# Side-chain substitutions in a minibinder against a PIN-family toxin

The target is a putative PIN-family toxin component of a toxin-antitoxin system from Egibacter rhizosphaerae, possibly a single domain of that protein.

Target sequence: MTLRVVIDPNVLLSALIAPGGASDQAVRRIVVHATPIASPELLDRFVQRAREERFRRWFSVAGAEELAGQLAELAEVAEDAAHVPAVGVADPSDDYLVALARRRRADRLLTGDRGIHRALDGADDLRVVSPSDLLGEFPADADSRSEGA

Starting minibinder, 93 residues: PSEDFRLAVRLYEVYLENREEFEGASPREKRRILEENGIGEEDIEALRRYKARLAEDEDFAEDAAAAAPLPEPAAAANFLQFFFFLSYILKNV

The predicted pose of the binder on its target:
Amino acid sequence: MTLRVVIDPNVLLSALIAPGGASDQAVRRIVVHATPIASPELLDRFVQRAREERFRRWFSVAGAEELAGQLAELAEVAEDAAHVPAVGVADPSDDYLVALARRRRADRLLTGDRGIHRALDGADDLRVVSPSDLLGEFPADADSRSEGA
Amino acid sequence: PSEDFRLAVRLYEVYLENREEFEGASPREKRRILEENGIGEEDIEALRRYKARLAEDEDFAEDAAAAAPLPEPAAAANFLQFFFFLSYILKNV
């Protein structure tokens, strides 16, 4: 079964500004070995954040818009949840991510947000992972045993 | 830079040169455009293998940086965007 992963827009931004870093590596593994889950809200949040002037040193707005379009073609795109339960984080604008992940039964929510990690600690229905955690989930044994020829 | 990386860059160049026709095209039409521009089935299969390696190979950013004349933040952003582009195209052809 292929893992299904919701990617926090902030992880996408981190991947863009730090090539070779944990966020970049995690995102590339998801695109190749997993199924990203997205929504109109997720894609819009990414593009809106990418318009901040501080990112111009690393990418153009047009480039970010192209990436969002490409992600939409690669991902399972779902409508945002009609019900957005409070998650107990200080910033309720992140509740939509958890709602998306739960409604779509994502295997992972990939985020570095400590508030989301704390709010979902111990949850049985959704595993929240950092980029470093996700990279640790690719055990060499499984990959090396599969490499026959 | 690797032969596979140079092929992927060529794919990106062909896409940019044919962008308007490509974006309205079916997967079969997209493959035709690629073939007309010298990217055949063997190239596509090589690129699929290359993409599969990149998730397990941490060298992609290093290969791309070695191909760039200057290490700039815009060039770094192009590498991940390029990876997303590669994944997008290979899924749609």

The site is largely helical. The target's Ala15, Leu16, Val27, Val31, Val32, Leu67, Leu71 and Leu74 form a nonpolar surface, bordered by its Gln25, Arg28, Arg29, His33, Glu66, Gln70 and Glu73. The binder meets it mainly through helices 3 and 5.

All structures and binding outcomes here are computed predictions, not measurements. Each candidate is compared with the parent sequence, the best design up to that point. Substitutions are always in the binder.

## Candidate 1

Lysines replace Glu58 (helix 4) and Phe83 (helix 5), and tryptophan replaces Asn92 (helix 5). Glu58 rests against the target's Gln25, Phe83 against its Arg28, Val31 and Val32, and Asn92 grazes its Glu73.

The variant is predicted to bind far less tightly than the parent, and the model cannot place it reliably. Positive charges near the target's Arg28 and the loss of an aromatic ring are plausible causes, though not separable here.

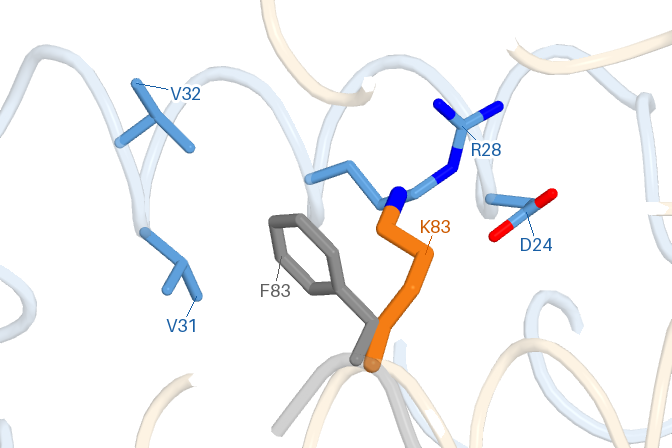
Lysine in place of Phe83, overlaid on the parent pose near target Asp24, Arg28, Val31 and Val32, with the old side chain gray, the new one orange and target residues blue. Only one of the repeated predictions is pictured each time, with dashes for its possible hydrogen bonds; a bond that most other predictions lack is treated as absent in the text.

## Candidate 2

This candidate has isoleucine in place of Ala74, a loop residue without lasting target contact.

Predicted binding is about level with the parent, which is retained. Isoleucine also stays clear of the target, so the added bulk apparently has nothing to engage.

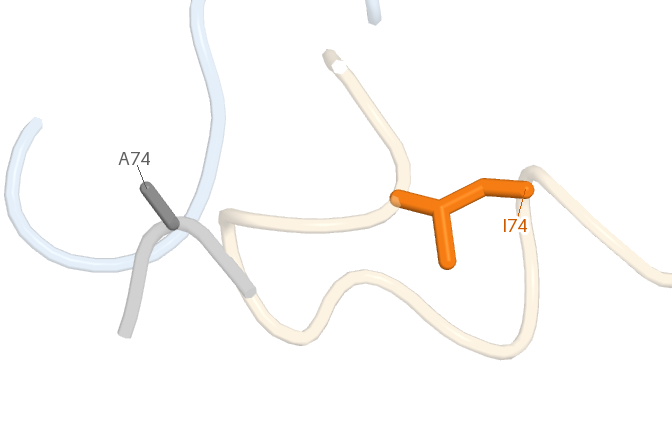
Isoleucine in place of Ala74, with the parent overlaid on the new pose and no target residue near enough to draw.

## Candidate 3

Glutamine replaces Glu58, valine replaces Phe85 and glutamate replaces Lys91, the last two in helix 5. Glu58 contacts the target's Gln25 and Phe85 brushes its Gln70, while Lys91 lies against its Leu74 and hydrogen-bonds to that residue's backbone.

The predicted effect on binding is detrimental. Gln58 gains hydrogen bonds to the target's Arg28 and Gly20 backbone, and Val85 meets its Gln70, but Glu91 scarcely reaches Leu74. A carboxylate cannot donate lysine's hydrogen bond, which may contribute to the loss.

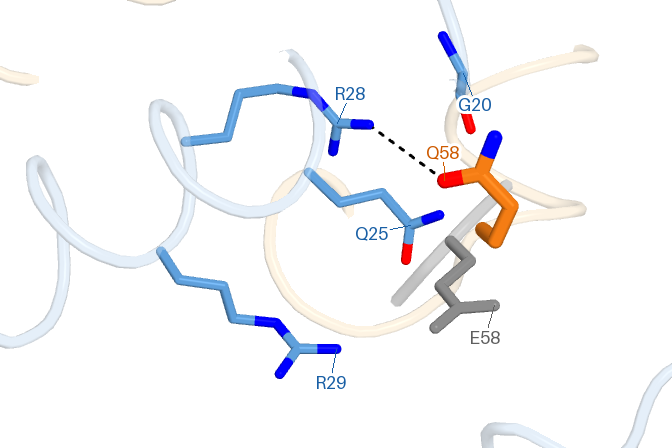
Glutamine in place of Glu58, beside target Gly20, Gln25, Arg28 and Arg29.

## Candidate 4

Arginine replaces loop residue Ala74, while glutamate and histidine replace Leu80 and Gln81 in helix 5. Ala74 is free of the target, Leu80 sits on its Ala15 and Leu16, and Gln81 hydrogen-bonds to its Gly63 backbone.

Modelled binding is severely impaired, with no dependable placement. Forcing a charge into the nonpolar setting of Leu80 is a likely cause, although the other substitutions may share in it.

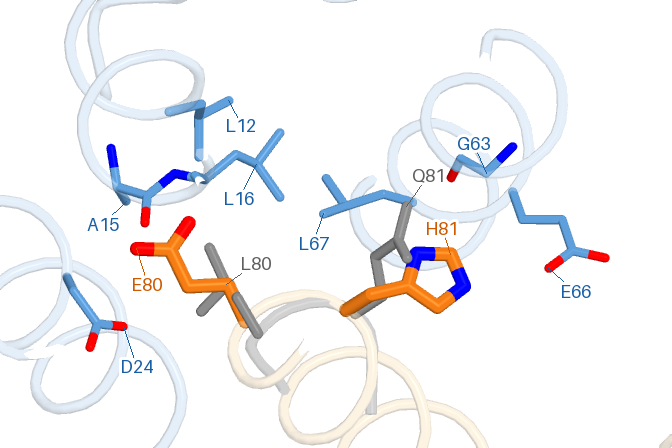
Glutamate in place of Leu80 and histidine in place of Gln81, overlaid on the parent pose near target Ala15, Leu16, Gly63 and Leu67.

## Candidate 5

Lysine replaces Ala52 in helix 3, and isoleucines replace Glu56 (helix 3) and Ser87 (helix 5). Ala52 and Glu56 lightly touch the target's Val32 and His33, respectively, and Ser87 abuts its Leu74.

The model indicates a weaker interface and leaves the binding mode uncertain. Lysine may suit the valine surface poorly, or isoleucine may crowd the target's Leu74, but neither is tested alone.

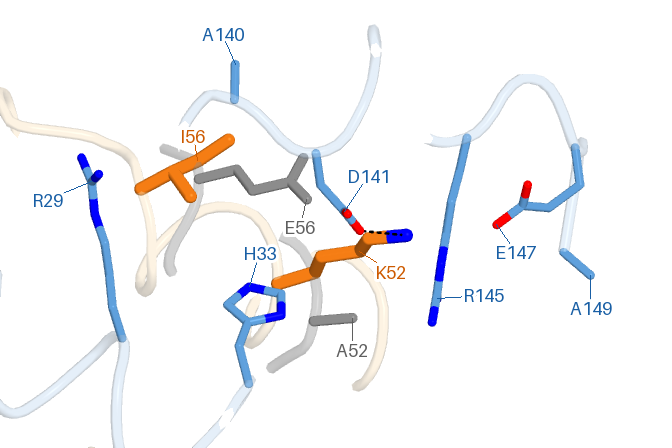
Lysine in place of Ala52 and isoleucine in place of Glu56, near target Arg29, His33 and Asp141.

## Candidate 6

Glutamine replaces Leu54 in helix 3, methionine replaces Gln81 and asparagine replaces Phe83. The Leu54 backbone hydrogen-bonds to the target's Arg28, Gln81 bonds to its Gly63, and Phe83 covers its Arg28, Val31 and Val32.

These substitutions are expected to weaken the complex greatly, and no reliable arrangement emerges. Two hydrophobic side chains turn polar while a hydrogen-bonding amide is removed, so several explanations are possible.

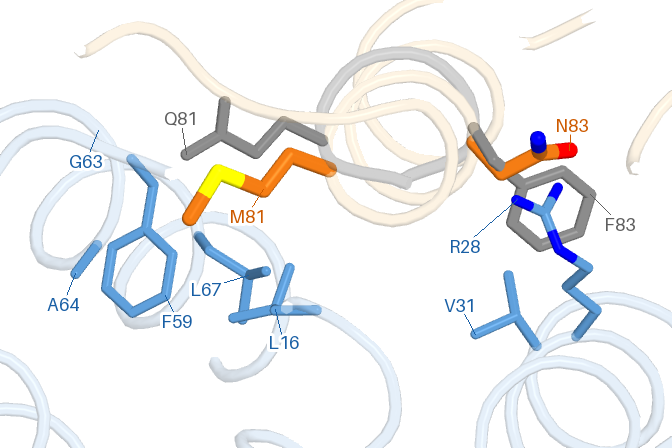
Methionine in place of Gln81 and asparagine in place of Phe83, near target Leu16, Arg28, Val31 and Gly63.

## Candidate 7

The sole substitution is asparagine in place of Phe83, whose ring lies across the target's Arg28, Val31 and Val32.

The complex is predicted to be far weaker, again without a settled pose. This substitution could by itself account for candidate 6. With lysine also present in a much weaker variant, the inference is that these valines and the arginine's aliphatic stem need a large nonpolar partner.

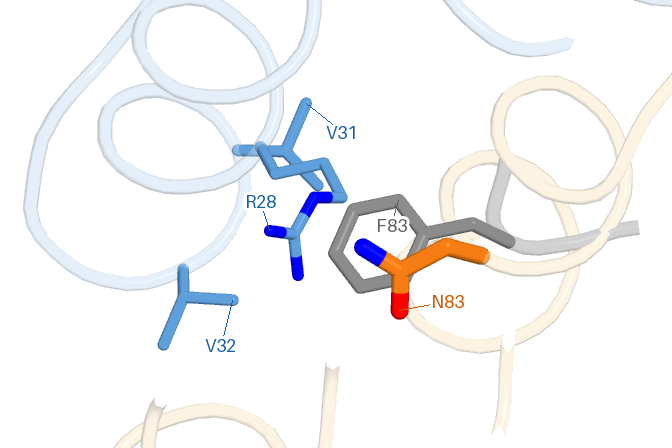
Asparagine in place of Phe83, facing target Arg28, Val31 and Val32.

## Candidate 8

Here there is isoleucine in place of Leu54, which reaches the target's Arg28 through a backbone hydrogen bond.

The computed result is near parity, and the parent is kept. The hydrogen bond persists, as is reasonable for a main-chain interaction and an exchange between similar side chains.

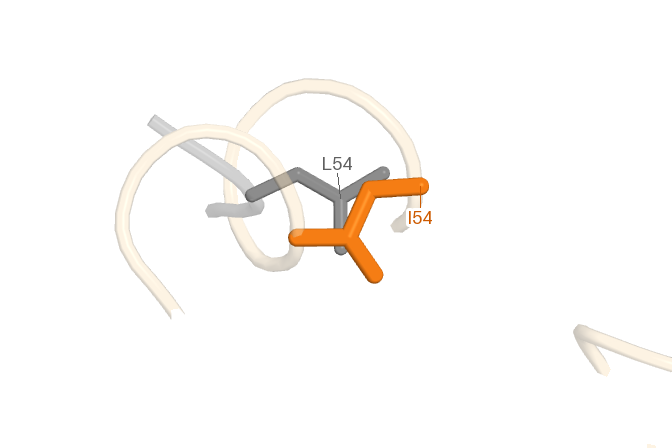
Isoleucine in place of Leu54, with no target residue near enough to draw.

## Candidate 9

Phenylalanine replaces Ala74, which has no steady partner, and arginine replaces Phe84. The latter, in helix 5, nestles among the target's Val27, Val31, Leu67, Leu71 and Leu74.

The predicted effect is strongly detrimental, and the binder's position becomes uncertain. Since position 74 tolerates isoleucine, a charge in the hydrophobic pocket is the likelier cause, though this is not isolated.

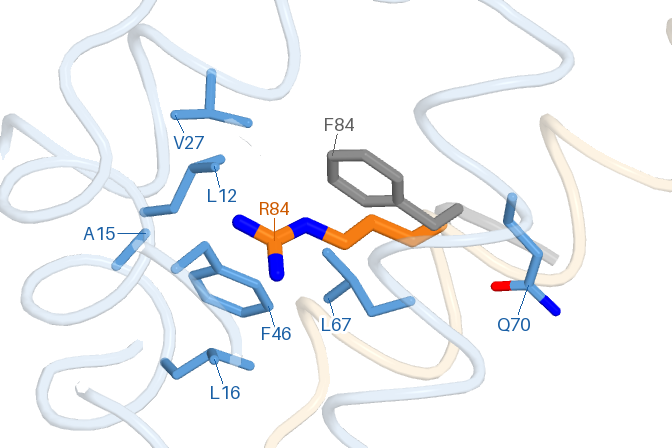
Arginine in place of Phe84, overlaid on the parent pose near target Leu12, Val27, Leu67 and Gln70.

## Candidate 10

This candidate carries leucine in place of Ala52, whose methyl group only just reaches the target's Val32.

Predicted binding is greatly improved, and the variant becomes the parent sequence. Leu52 sits firmly against Val32, probably burying nonpolar surface that alanine leaves exposed. The gain comes despite losing the contact between Glu58 and target Gln25 and the hydrogen bond from Lys91 to target Leu74.

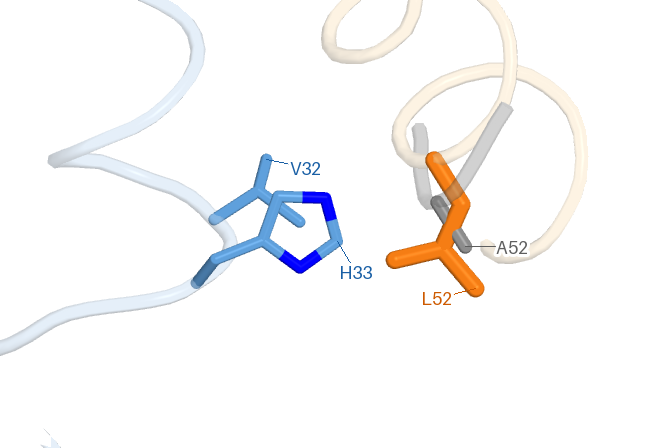
Leucine in place of Ala52, beside target Val32 and His33.

## Candidate 11

Valine replaces Leu52, which contacts the target's Val32, and aspartate replaces Glu56, which now hydrogen-bonds to its His33.

The model indicates a stronger interface, so both substitutions are carried forward. Each shorter side chain keeps its predecessor's interaction. Reduced flexibility may lower the cost of ordering them, but the contacts themselves do not explain the gain.

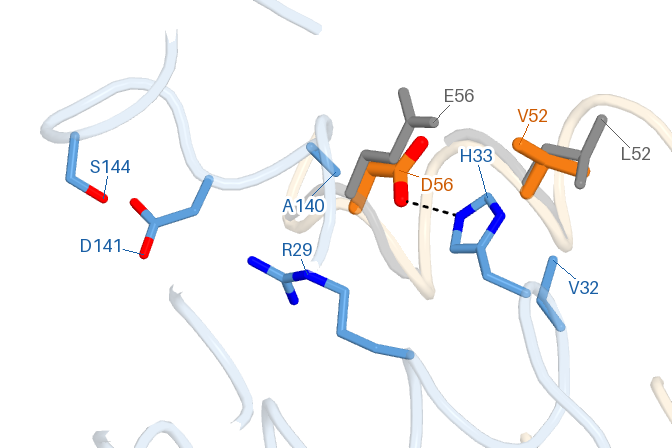
Valine in place of Leu52 and aspartate in place of Glu56, near target Arg29, Val32, His33 and Asp141.

## Candidate 12

Proline replaces Glu58, currently without a steady target contact, and leucine replaces Ala77, a loop residue that skims the target's Trp58.

The complex is expected to be about as strong as before, and the parent stands. The binder shifts, with Pro58 meeting the target's Gln25 and Leu77 finding no partner. The binder's Asp57 loses its contact with Gln25 and its salt bridges to the target's Arg28 and Arg29, suggesting that these are dispensable or compensated.

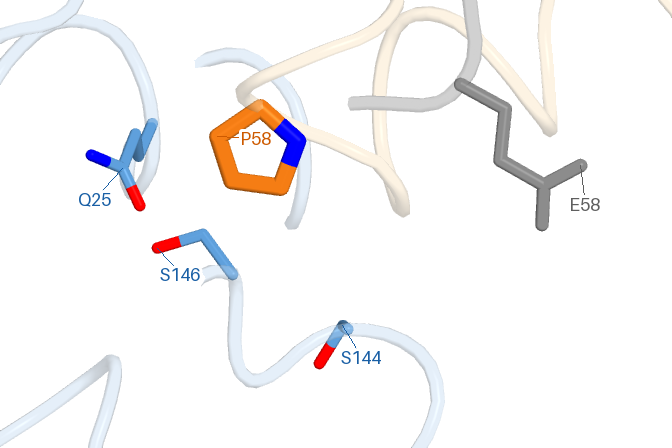
Proline in place of Glu58, with the parent overlaid on the new pose, near target Gln25, Ser144 and Ser146.

## Candidate 13

The only change is threonine in place of Glu58, which does not consistently touch the target in the parent.

The variant is predicted to bind about as tightly as the parent and is not adopted. Thr58 meets the target's Gln25, and the binder's Asp56, Pro73 and Phe84 gain contacts with target Arg29, Glu66 and Gln70, respectively. Asp57 again loses its partners, so this polar rim seems to allow roughly equivalent arrangements.

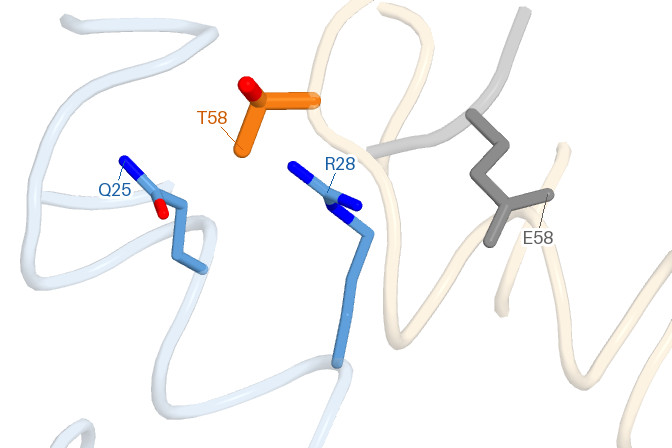
Threonine in place of Glu58, with the parent overlaid on the new pose, near target Gln25 and Arg28.

## Candidate 14

This candidate has aspartate in place of Leu54, the residue whose backbone bonds to the target's Arg28.

The computed result is a large loss in binding. The backbone bond survives, and Gln81 gains contact with the target's Gly63. Asp57 loses its salt bridges, but it also does so in the neutral candidates 12 and 13, so the contacts offer little explanation. As isoleucine is tolerated and glutamine appears in a much weaker variant, a hydrophobic side chain here may support the binder's own fold.

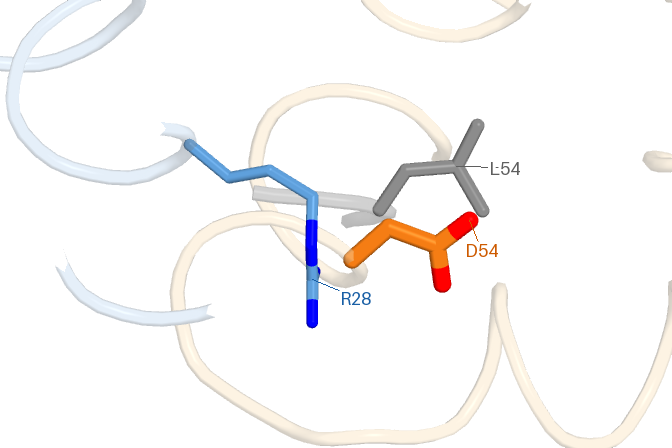
Aspartate in place of Leu54, beside target Arg28.

## Candidate 15

Leucine replaces Lys51 in helix 3, glutamate replaces Gln81 and alanine replaces Ser87. In the parent these residues lie against the target's Val32, Leu16 and Leu74, respectively.

The predicted effect on binding is favorable, and all three are carried forward. Each keeps its partner, and Glu81 also reaches the target's Gly63. The binder's Glu58 takes over from Asp57 in contacting target Gln25 and forming a salt bridge with Arg28. Leucine and alanine plausibly match their nonpolar neighbors better, although individual contributions are unresolved.

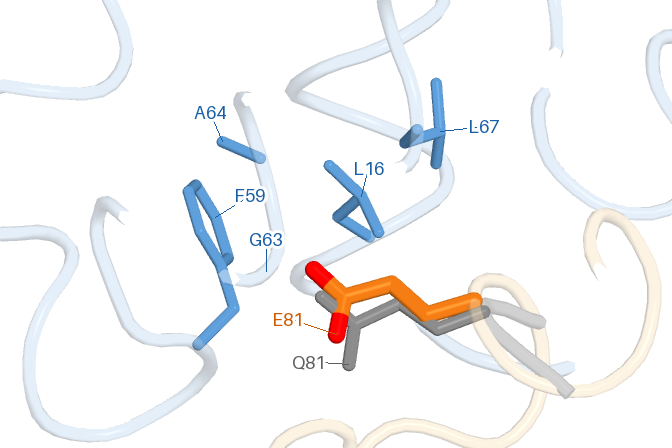
Glutamate in place of Gln81, near target Leu16, Phe59, Gly63 and Leu67.

## Candidate 16

Alanine replaces Asp59 (helix 4), and serines replace Asn78 (loop) and Phe79 (helix 5). Of these, only Asn78 steadily engages the target, resting on Leu16 and hydrogen-bonding to its backbone.

Modelled binding is impaired, and the parent is retained. Ser78 loses Leu16, perhaps being too short, while Ser79 only grazes the target's Pro19 and Arg28. The binder's Leu54 and Glu58 lose their hydrogen bond and salt bridge to Arg28. New contacts from Glu58 to target Gln25 and from Leu80 to target Leu67 apparently do not compensate.

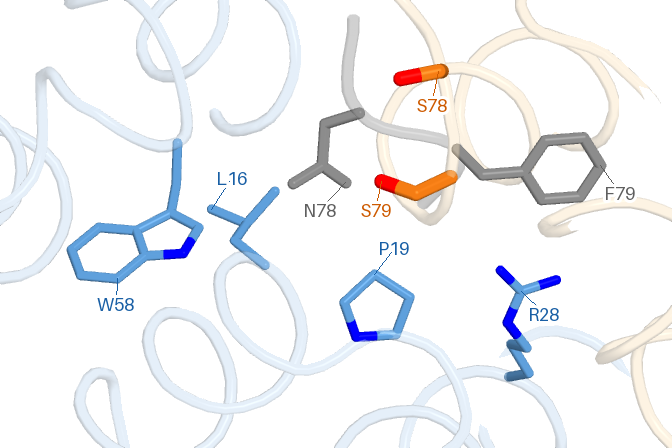
Serines in place of Asn78 and Phe79, near target Leu16, Pro19, Arg28 and Trp58.

## Final design

The best design is candidate 15, which differs from the start by Leu51, Val52, Asp56, Glu81 and Ala87. It is predicted to bind far better than the starting sequence, with a confidently modelled interface.

Final sequence: PSEDFRLAVRLYEVYLENREEFEGASPREKRRILEENGIGEEDIEALRRYLVRLADDEDFAEDAAAAAPLPEPAAAANFLEFFFFLAYILKNV

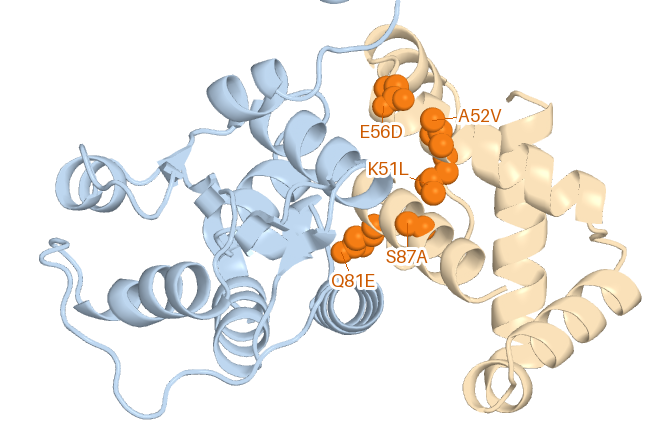
The final complex, with the target pale blue, the binder pale orange and side chains that differ from the start as orange spheres.

## Preferences of the target

The predictions favor a hydrophobic center on binder helix 5. Phe84 fills the pocket around the target's Val27, Val31 and Leu67, Phe83 covers its Arg28 and Val31, and Leu80 meets its Ala15 and Leu16. On helix 3, they favor leucine or valine at position 52 against the target's Val32, and leucine or isoleucine at position 54. Leu51 and a small Ala87 also fit, though they are supported only jointly with Glu81.

Around this center, the favored design pairs its Asp56 with target His33, Glu58 with Arg28 and Arg19 with Glu66. Its Asn78 and Lys91 donate hydrogen bonds to the target backbone at Leu16 and Leu74. Position 58 tolerates threonine or proline, and isoleucine at position 74 adds nothing.

The predictions argue most directly against asparagine at binder position 83 and aspartate at 54. Evidence from combined substitutions also disfavors charges at 80, 83 and 84, and the removal of Asn78 or Lys91.